# A nanobody against a HEAT repeat protein from Bacteroidota

The site on this Bacteroidota HEAT repeat protein poses a mixed chemical problem. Its helices and loops expose aromatic and aliphatic side chains among acids, amides and free backbone groups. A binder has to cover the greasy surface without stranding polar atoms that would otherwise bond to water.

Target sequence: MCIDKVLSDIIAIKNGFQHILDGADGILSTYSKEQCFEFALELFKHEAYQARMLATTVLGRLATTNDDALYFLKEQVSTDENWRVQEMLAKAFDEVCKRRGYEMSLSLIEEWINDDNRM

Starting nanobody: QVQLVESGGGLVQAGGSLRLSCAASGFTSSDYSVYWYRQAPGKEREWVAAILSSGGFTRYADSVKGRFTISRDNAKNTVYLQMNSLKPEDTAVYYCNVKASDDDDDWYSYWGQGTQVTVSA

Backbone model:
């Protein structure tokens, strides 16, 4: 699995999100969690919203057990102005809530819930 | 096909309340997000509130936090915007915007016709 190939393939697709989910699955099944975290941070710097959606998805899967990934979602991804990225963030937070328990998880994402960002 | 029917707008005195509705049809589930926007005369459209398909999370613009509440009735495929403690600056045409993806092809964006809310001093 080559990250550059995954990236080039998803950027070619303008709409939808299944190809993003599939790309994230491929990355997470191929690399260690530490490598996946580093890849996601780099992907989130990309100008293409599909790359940032991919980063968000990978981070969301990691954030079910990794607090550093959750912190990045809360502090960096939450400020992304692209509505598709924000939809992927909601998917990520929903998964965190399901895996960690809703009451505890809601307190962890409270800032995003209360944030006045444009959508 | 997908259809949106907005309702609940009207004229109300400052401090009053209104409930806006956005009834959506043609979707198979609650697999869509609903965004409320408003546009006052001579101003740009601004985001007001959202209820997201994933997790049912709700979000609000600072100007309406604590006064407006967005909610969803999945059985009726209807999203509500409860507007309390209305102020003259809330006067605007309110639009619902639905974003959905029903397969792996495209995300769809649909707009309602708008409903006028007028808040008198």
């Amino acid at each position: 699995m080559c990250i550059d190939k995954v990236l080039s393939d998803i950027i070619a697709i303008k709409n939808g999100f299944q190809h993003i989910l599939d790309g994230a699955d491929g990355i997470l099944s191929t690399y260690s969690k530490e490598q996946c975290f580093e890849f996601a941070l780099e992907l989130f710097k990309h100008e293409a919203y599909q790359a940032r959606m991919l980063a968000t998805t990978v981070l969301g899967r990691l954030a079910t057990t990794n607090d550093d990934a959750l912190y990045f979602l809360k502090e960096q991804v939450s400020t992304d102005e692209n509505w598709r990225v924000q939809e992927m963030l909601a998917k990520a937070f929903d998964e965190v809530c399901k895996r960690r328990g809703y009451e505890m998880s809601l307190s962890l994402i409270e800032e995003w819930i209360n944030d006045d960002n444009r959508m | 096909q997908v259809q949106l029917v907005e309702s609940g707008g009207g004229l109300v005195q400052a401090g009053g309340s209104l409930r806006l509705s956005c009834a959506a049809s043609g979707f198979t589930s609650s697999d869509y997000s609903v965004y409320w926007y408003r546009q006052a005369p001579g101003k740009e459209r601004e985001w007001v509130a959202a209820i997201l398909s994933s997790g049912g999370f709700t979000r609000y613009a600072d100007s309406v936090k604590g006064r407006f509440t967005i909610s969803r009735d999945n059985a009726k495929n209807t999203v509500y915007l409860q507007m309390n403690s209305l102020k003259p600056e809330d006067t605007a045409v309110y639009y619902c915007n639905v974003k959905a993806s029903d397969d792996d092809d495209d995300w769809y964006s649909y707009w309602g016709q708008g409903t006028q809310v007028t808040v008198s001093a």

All structures and binding outcomes here come from prediction, and none is measured. Numbering is sequential along each chain, with no antibody scheme applied. Each variant is built on, and compared with, the best design so far, called the baseline. Mutations are always in the binder.

## CDR2 and the helical face

Per the model, L52Y with S101V probably enhances recognition of the target greatly. In CDR2, the binder's Tyr52 keeps leucine's contacts with the target's Ala90, Trp112 and Met119 and adds Gln86 and Glu87. In CDR3, Val101 rests against the target's Phe17, which serine only grazes, and the binder's Asp105 gains a backbone hydrogen bond to that residue. Fuller coverage plausibly explains the gain, though the credit cannot be divided. Both mutations enter the baseline.

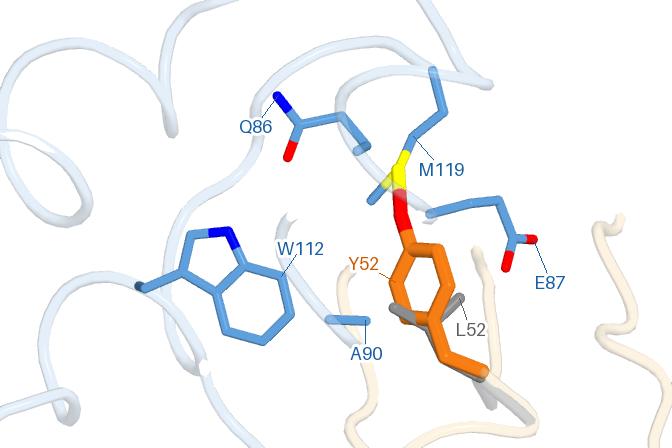
L52Y beside the target's Gln86, Glu87, Ala90, Trp112 and Met119, with the old side chain gray, the new one orange and target residues blue. Here and below, any dashes link polar atoms that lie close in one sampled model; the description keeps to bonds found in a majority of the models.

Binding-wise, the S54M and R59W variant is predicted to be severely impaired. In the baseline's CDR2, Ser54 touches the target's Ala90 and Lys91, while Arg59 hydrogen-bonds to the Ser78 backbone and lies against Trp112, Asn117 and Met119. The variant has no reliable placement, so either mutation could be responsible.

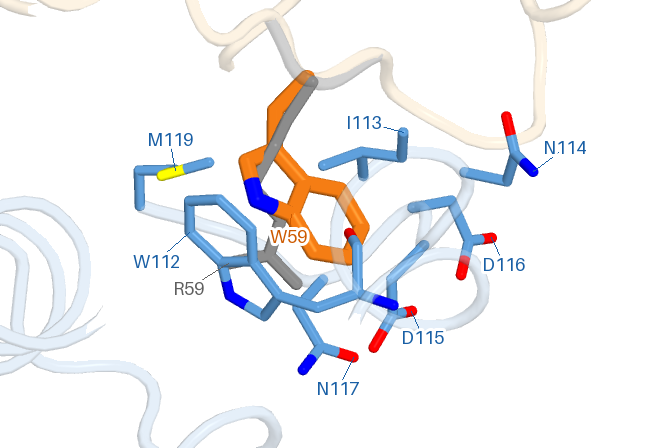
R59W overlaid on the baseline pose, near the target's Trp112, Asn117 and Met119.

With S33G and R59Y applied, binding is presumably much reduced. Glycine removes the CDR1 hydroxyl that bonds to the target's Glu87, and tyrosine lacks arginine's charge and flexible reach. The model cannot settle on a complex.

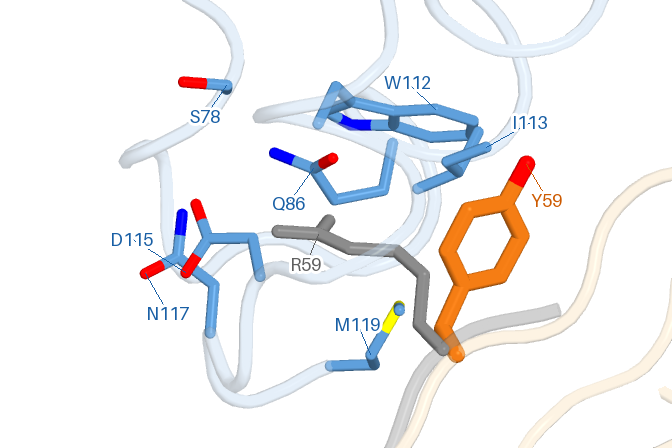
R59Y overlaid on the baseline pose, near the target's Ser78, Gln86 and Trp112.

## Around Glu87 and the Phe17 loop

After S33G and D105E, the binder is expected to hold the target more loosely than the baseline does. Gly33 hardly reaches the target's Glu87, although the binder's Ser53 picks up hydrogen bonds to it. Glu105 gives up aspartate's contacts with the target's Phe17 and Gln18, and its backbone bonds to Gly16 instead. A pose survives here with Gly33, which suggests that R59Y contributes to the previous variant's larger loss.

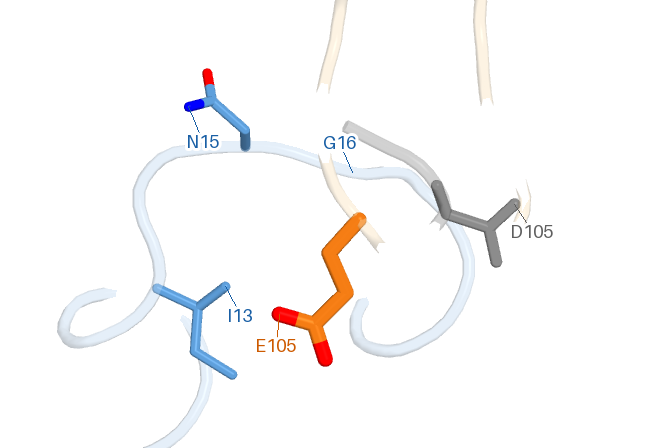
D105E near the target's Ile13, Asn15 and Gly16, with the baseline binder overlaid on the new pose.

For this binder, S53A with A100G helps predicted binding. Neither position, in CDR2 and CDR3 respectively, touches the target steadily before or after. Elsewhere, the binder's Arg59 gains contact with Gln86, Trp107 loses Glu87, and Asp105 reaches Gly16 and bonds to the Phe17 backbone through its side chain instead of its main chain. The contacts give no direct explanation, though the loops may sit differently. Both mutations are carried forward.

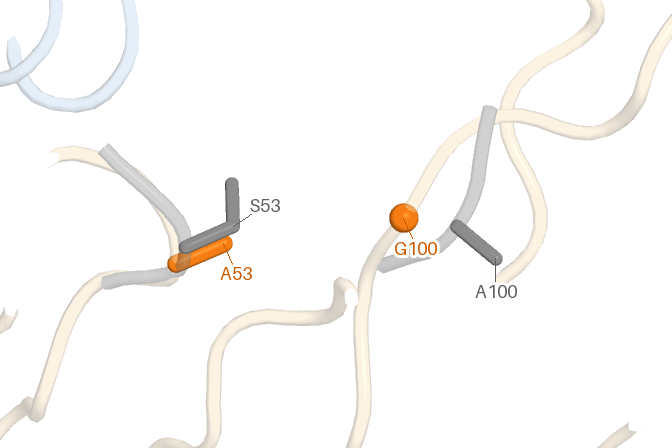
S53A and A100G, with no target residue close enough to draw.

Per the model, S54F with K99L probably impairs recognition. Phe54 keeps serine's contacts with the target's Ala90 and Lys91 and adds Phe17, while Leu99 in CDR3 touches Trp83 as lysine does. The binder's Trp107 trades Arg84 for Glu87, and Arg59 loses Gln86. These shifts do not show which mutation is costly.

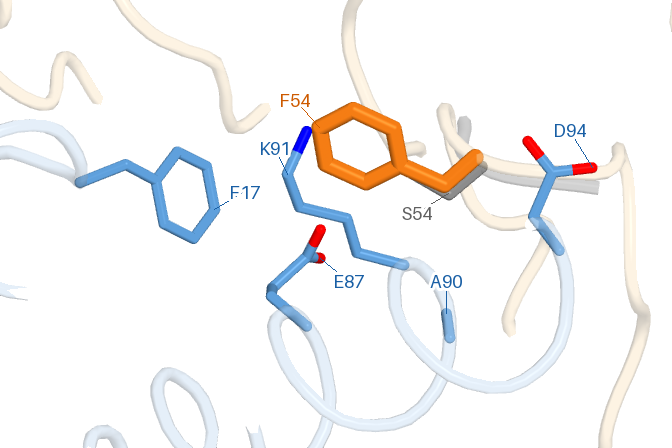
S54F among the target's Phe17, Glu87, Ala90, Lys91 and Asp94.

## The CDR3 tryptophan

Binding-wise, the D106L and W107L variant is impaired in the prediction. The binder's Asp106 only brushes the target's Asn15, and Leu106 has no steady partner. Trp107 spans the target's Lys14 to Phe17, Trp83 and Arg84, whereas Leu107 retains only Asn15, Phe17 and Trp83.

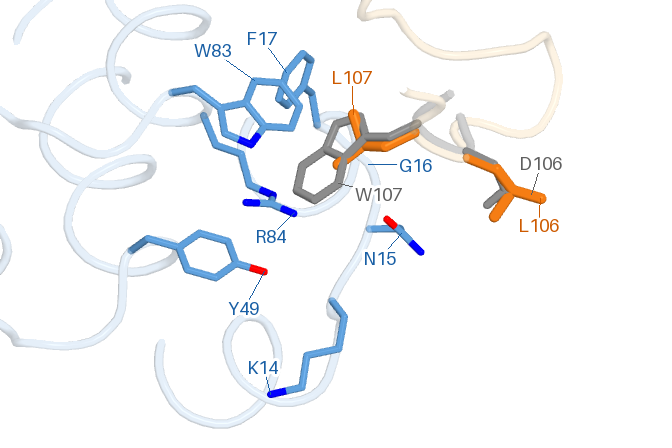
W107L and D106L near the target's Lys14 to Phe17, Trp83 and Arg84.

With W107L applied alone, binding is presumably reduced as well. Leucine now touches just the target's Asn15 and Trp83, and a new hydrogen bond from the binder's Thr58 to the Asn114 backbone does not compensate. The broad indole ring seems necessary to bridge the target's loop and helix.

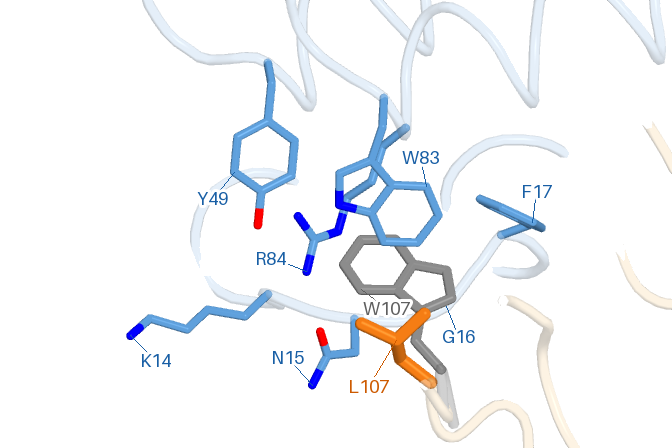
W107L near the target's Asn15, Phe17, Trp83 and Arg84.

## The CDR2 face and its neighbours

After Y52R, the binder is predicted to hold on far more loosely than the baseline does. Tyr52 lies across the target's Gln86, Glu87, Ala90 and Trp112, and with arginine no dependable pose emerges. Although Glu87 offers an opposite charge, a flexible cation is probably a poor substitute for a ring against alanine and tryptophan.

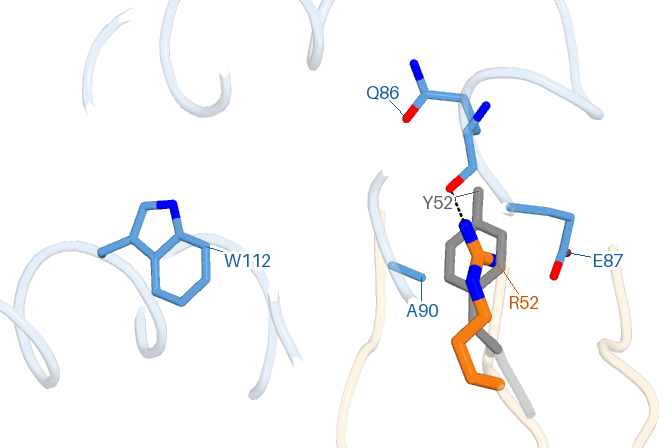
Y52R beside the target's Gln86, Glu87, Ala90 and Trp112.

For this binder, S33V with Y52R greatly hinders modelled binding. Valine cannot make serine's hydrogen bond to the target's Glu87, and the placement is again uncertain. Since Y52R alone is so damaging, this says little about Val33.

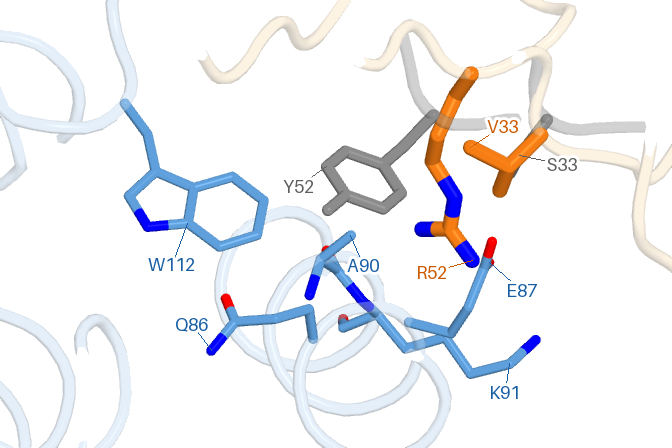
Y52R and S33V overlaid on the baseline pose, near the target's Glu87, Ala90 and Trp112.

Per the model, S54D with R59S probably impairs recognition severely. Serine is likely too short for Arg59's hydrogen bonds to the target's Ser78 backbone and Gln86, or its contact with Trp112. Asp54 would bring a charge close to the target's Lys91 but also to Asp94. No credible complex is available to separate these effects.

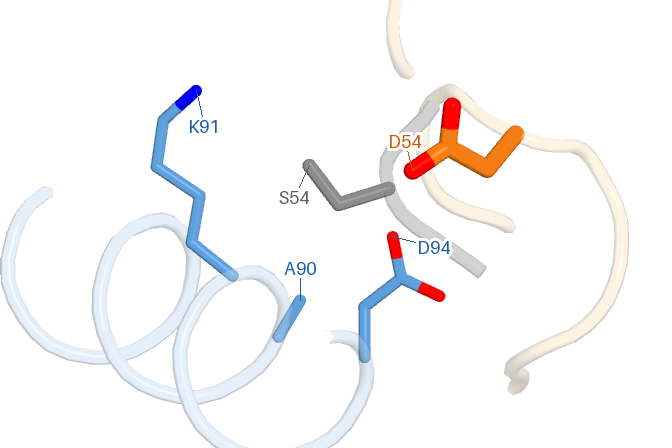
S54D overlaid on the baseline pose, near the target's Ala90, Lys91 and Asp94.

Binding-wise, the S33A and V101S variant is computed to be badly impaired, and its docking is unresolved. Ala33 lacks the hydroxyl for the target's Glu87, and Ser101 withdraws valine's nonpolar cover from Phe17. The starting design docks with Ser101, so that reversion alone may not explain the result.

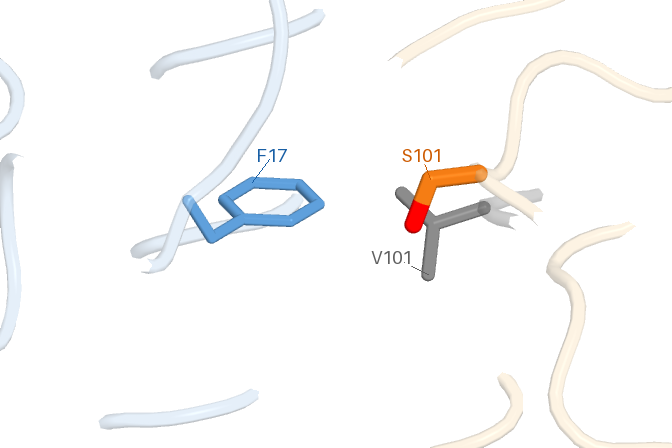
V101S beside the target's Phe17.

With R59N and D106G applied, binding is presumably far weaker, and the model finds no convincing arrangement. Asparagine can donate hydrogen bonds but probably cannot stretch between the target's Ser78, Gln86 and Trp112. Asp106 has little contact to lose, which points toward position 59, although glycine could also loosen CDR3.

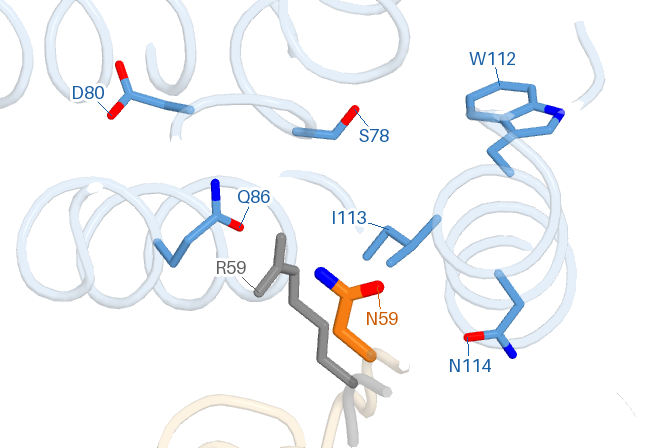
R59N near the target's Ser78, Gln86 and Trp112.

## CDR1 at Glu87

After S33T, the binder's predicted grip is looser than the baseline's. Threonine keeps the hydrogen bond to the target's Glu87 and also presses against it. The binder's Tyr35 gains Met119, but Tyr52 and Arg59 both lose contact with Gln86. The added methyl may crowd a snug spot and shift its neighbours.

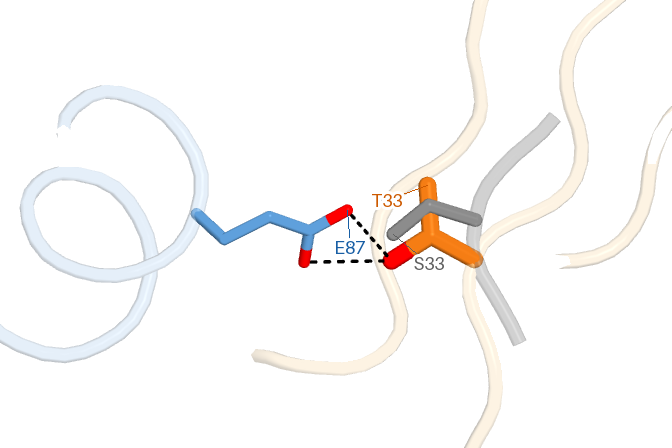
S33T beside the target's Glu87.

For this binder, Y35F with D106E is expected to hinder binding. The binder's Tyr35 touches Trp83 and hydrogen-bonds to Glu87, while Phe35 does neither and meets Met119 instead. Glu106 gains a hydrogen bond to the target's Asn15, and Arg59 loses its packing against Gln86. The missing hydroxyl is a plausible cause, but it is not tested alone.

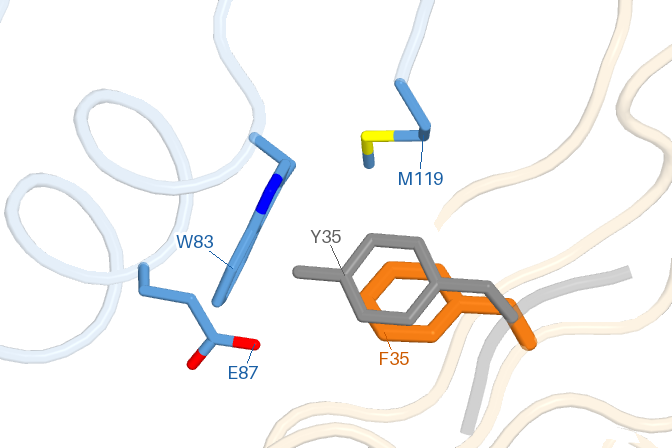
Y35F near the target's Trp83, Glu87 and Met119.

## CDR2 around Ala90 and Trp112

Per the model, F57L probably impairs recognition. The binder's Phe57 in CDR2 sits among the target's Ala90, Phe93, Asp94, Cys97, Ile109 and Trp112, and leucine keeps only Phe93. This mostly hydrophobic pocket appears to need the size and flat shape of a ring.

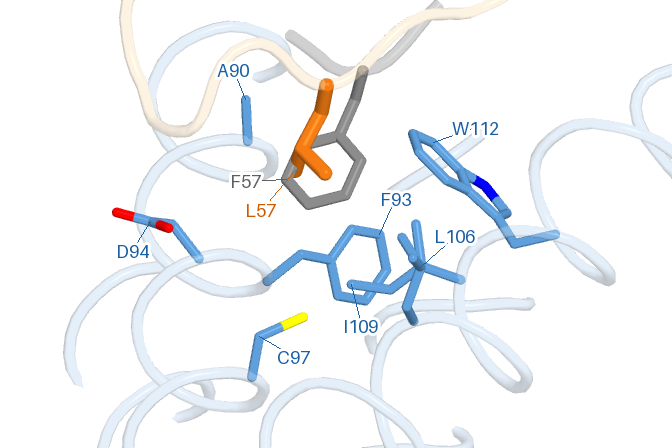
F57L among the target's Ala90, Phe93, Cys97, Ile109 and Trp112.

Binding-wise, the Y52E and K99V variant is predicted to be heavily impaired, with no trustworthy pose. Glu52 would replace a ring with a negative charge beside the target's Glu87, and Val99 may fall short of Trp83, which lysine reaches. Either could contribute.

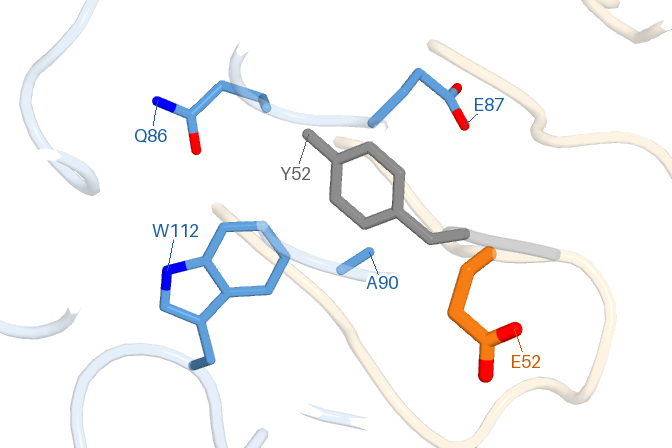
Y52E overlaid on the baseline pose, near the target's Gln86, Glu87, Ala90 and Trp112.

With S54F applied alone, binding is presumably enhanced. The ring adds the target's Phe17 to the Ala90 and Lys91 contacts, likely burying more nonpolar surface. The binder's Trp107 gains hydrogen bonds to the Asn15 and Gly16 backbone, although Arg59 loses its packing on Gln86. S54F joins the baseline. The earlier loss with S54F and K99L therefore points to Leu99, perhaps because lysine's long, charged side chain better suits the face of Trp83.

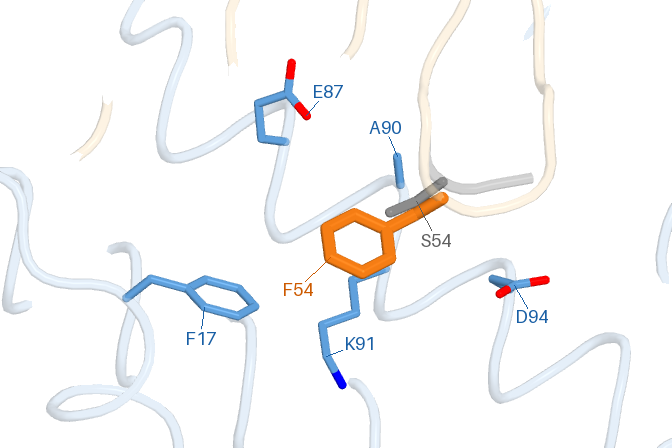
S54F among the target's Phe17, Glu87, Ala90, Lys91 and Asp94.

After F57L and R59L, the binder is expected to hold on far more loosely than the baseline does. Here Phe57 also reaches the target's Leu106, and Arg59 hydrogen-bonds to Gln86 and the backbone of Trp112 and Asp115. Leucine's side chain can make none of those bonds, and the pose becomes uncertain. F57L alone still docks on the preceding baseline, so R59L probably adds to the damage.

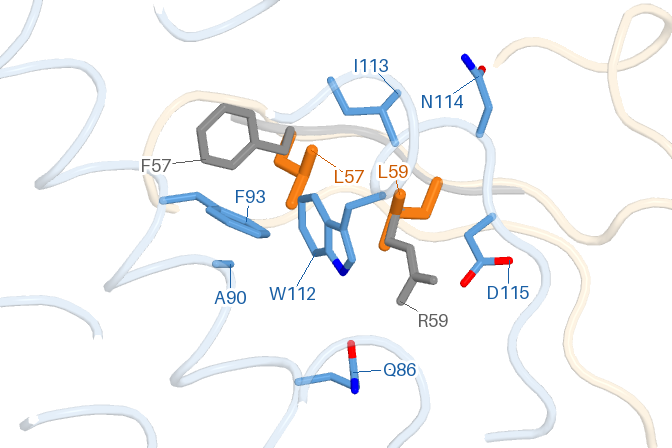
F57L and R59L overlaid on the baseline pose, near the target's Gln86, Phe93, Trp112 and Asp115.

## The resulting interface

The best design carries L52Y, S53A, S54F, A100G and S101V. It has a confidently modelled interface and is predicted to bind far better than the starting nanobody.

Final sequence: QVQLVESGGGLVQAGGSLRLSCAASGFTSSDYSVYWYRQAPGKEREWVAAIYAFGGFTRYADSVKGRFTISRDNAKNTVYLQMNSLKPEDTAVYYCNVKGVDDDDDWYSYWGQGTQVTVSA

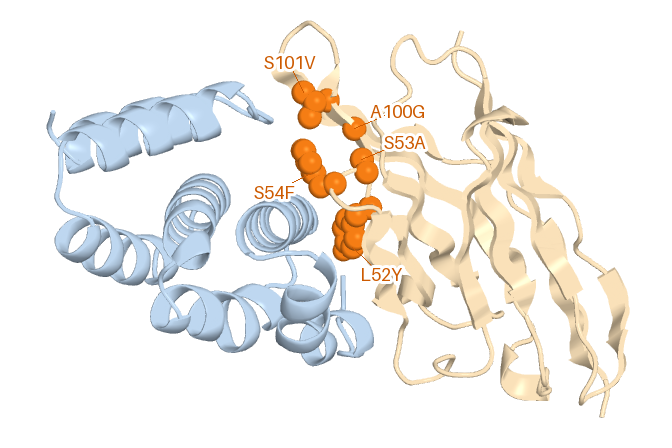
The final complex, with the target pale blue, the binder pale orange and side chains that differ from the start as orange spheres.

The predictions favor aromatic binder residues on the target's nonpolar patches: Phe57 in the pocket by Phe93 and Trp112, Tyr52 over Ala90, Phe54 reaching Phe17, and Trp107 between the Asn15 loop and Trp83. Val101 adds cover on Phe17, and small residues at 53 and 100 are favored as a pair.

For the polar groups, they favor the hydroxyls of Ser33 and Tyr35 at the target's Glu87, Asp105 along the Phe17 loop, and long cationic side chains, with Lys99 on Trp83 and Arg59 between Gln86 and Trp112. Every variant replacing Arg59 fares far worse, though each carries a second mutation. The changes to avoid are a charge at 52, leucine at 57, 99 or 107, and added bulk or a lost hydroxyl at 33.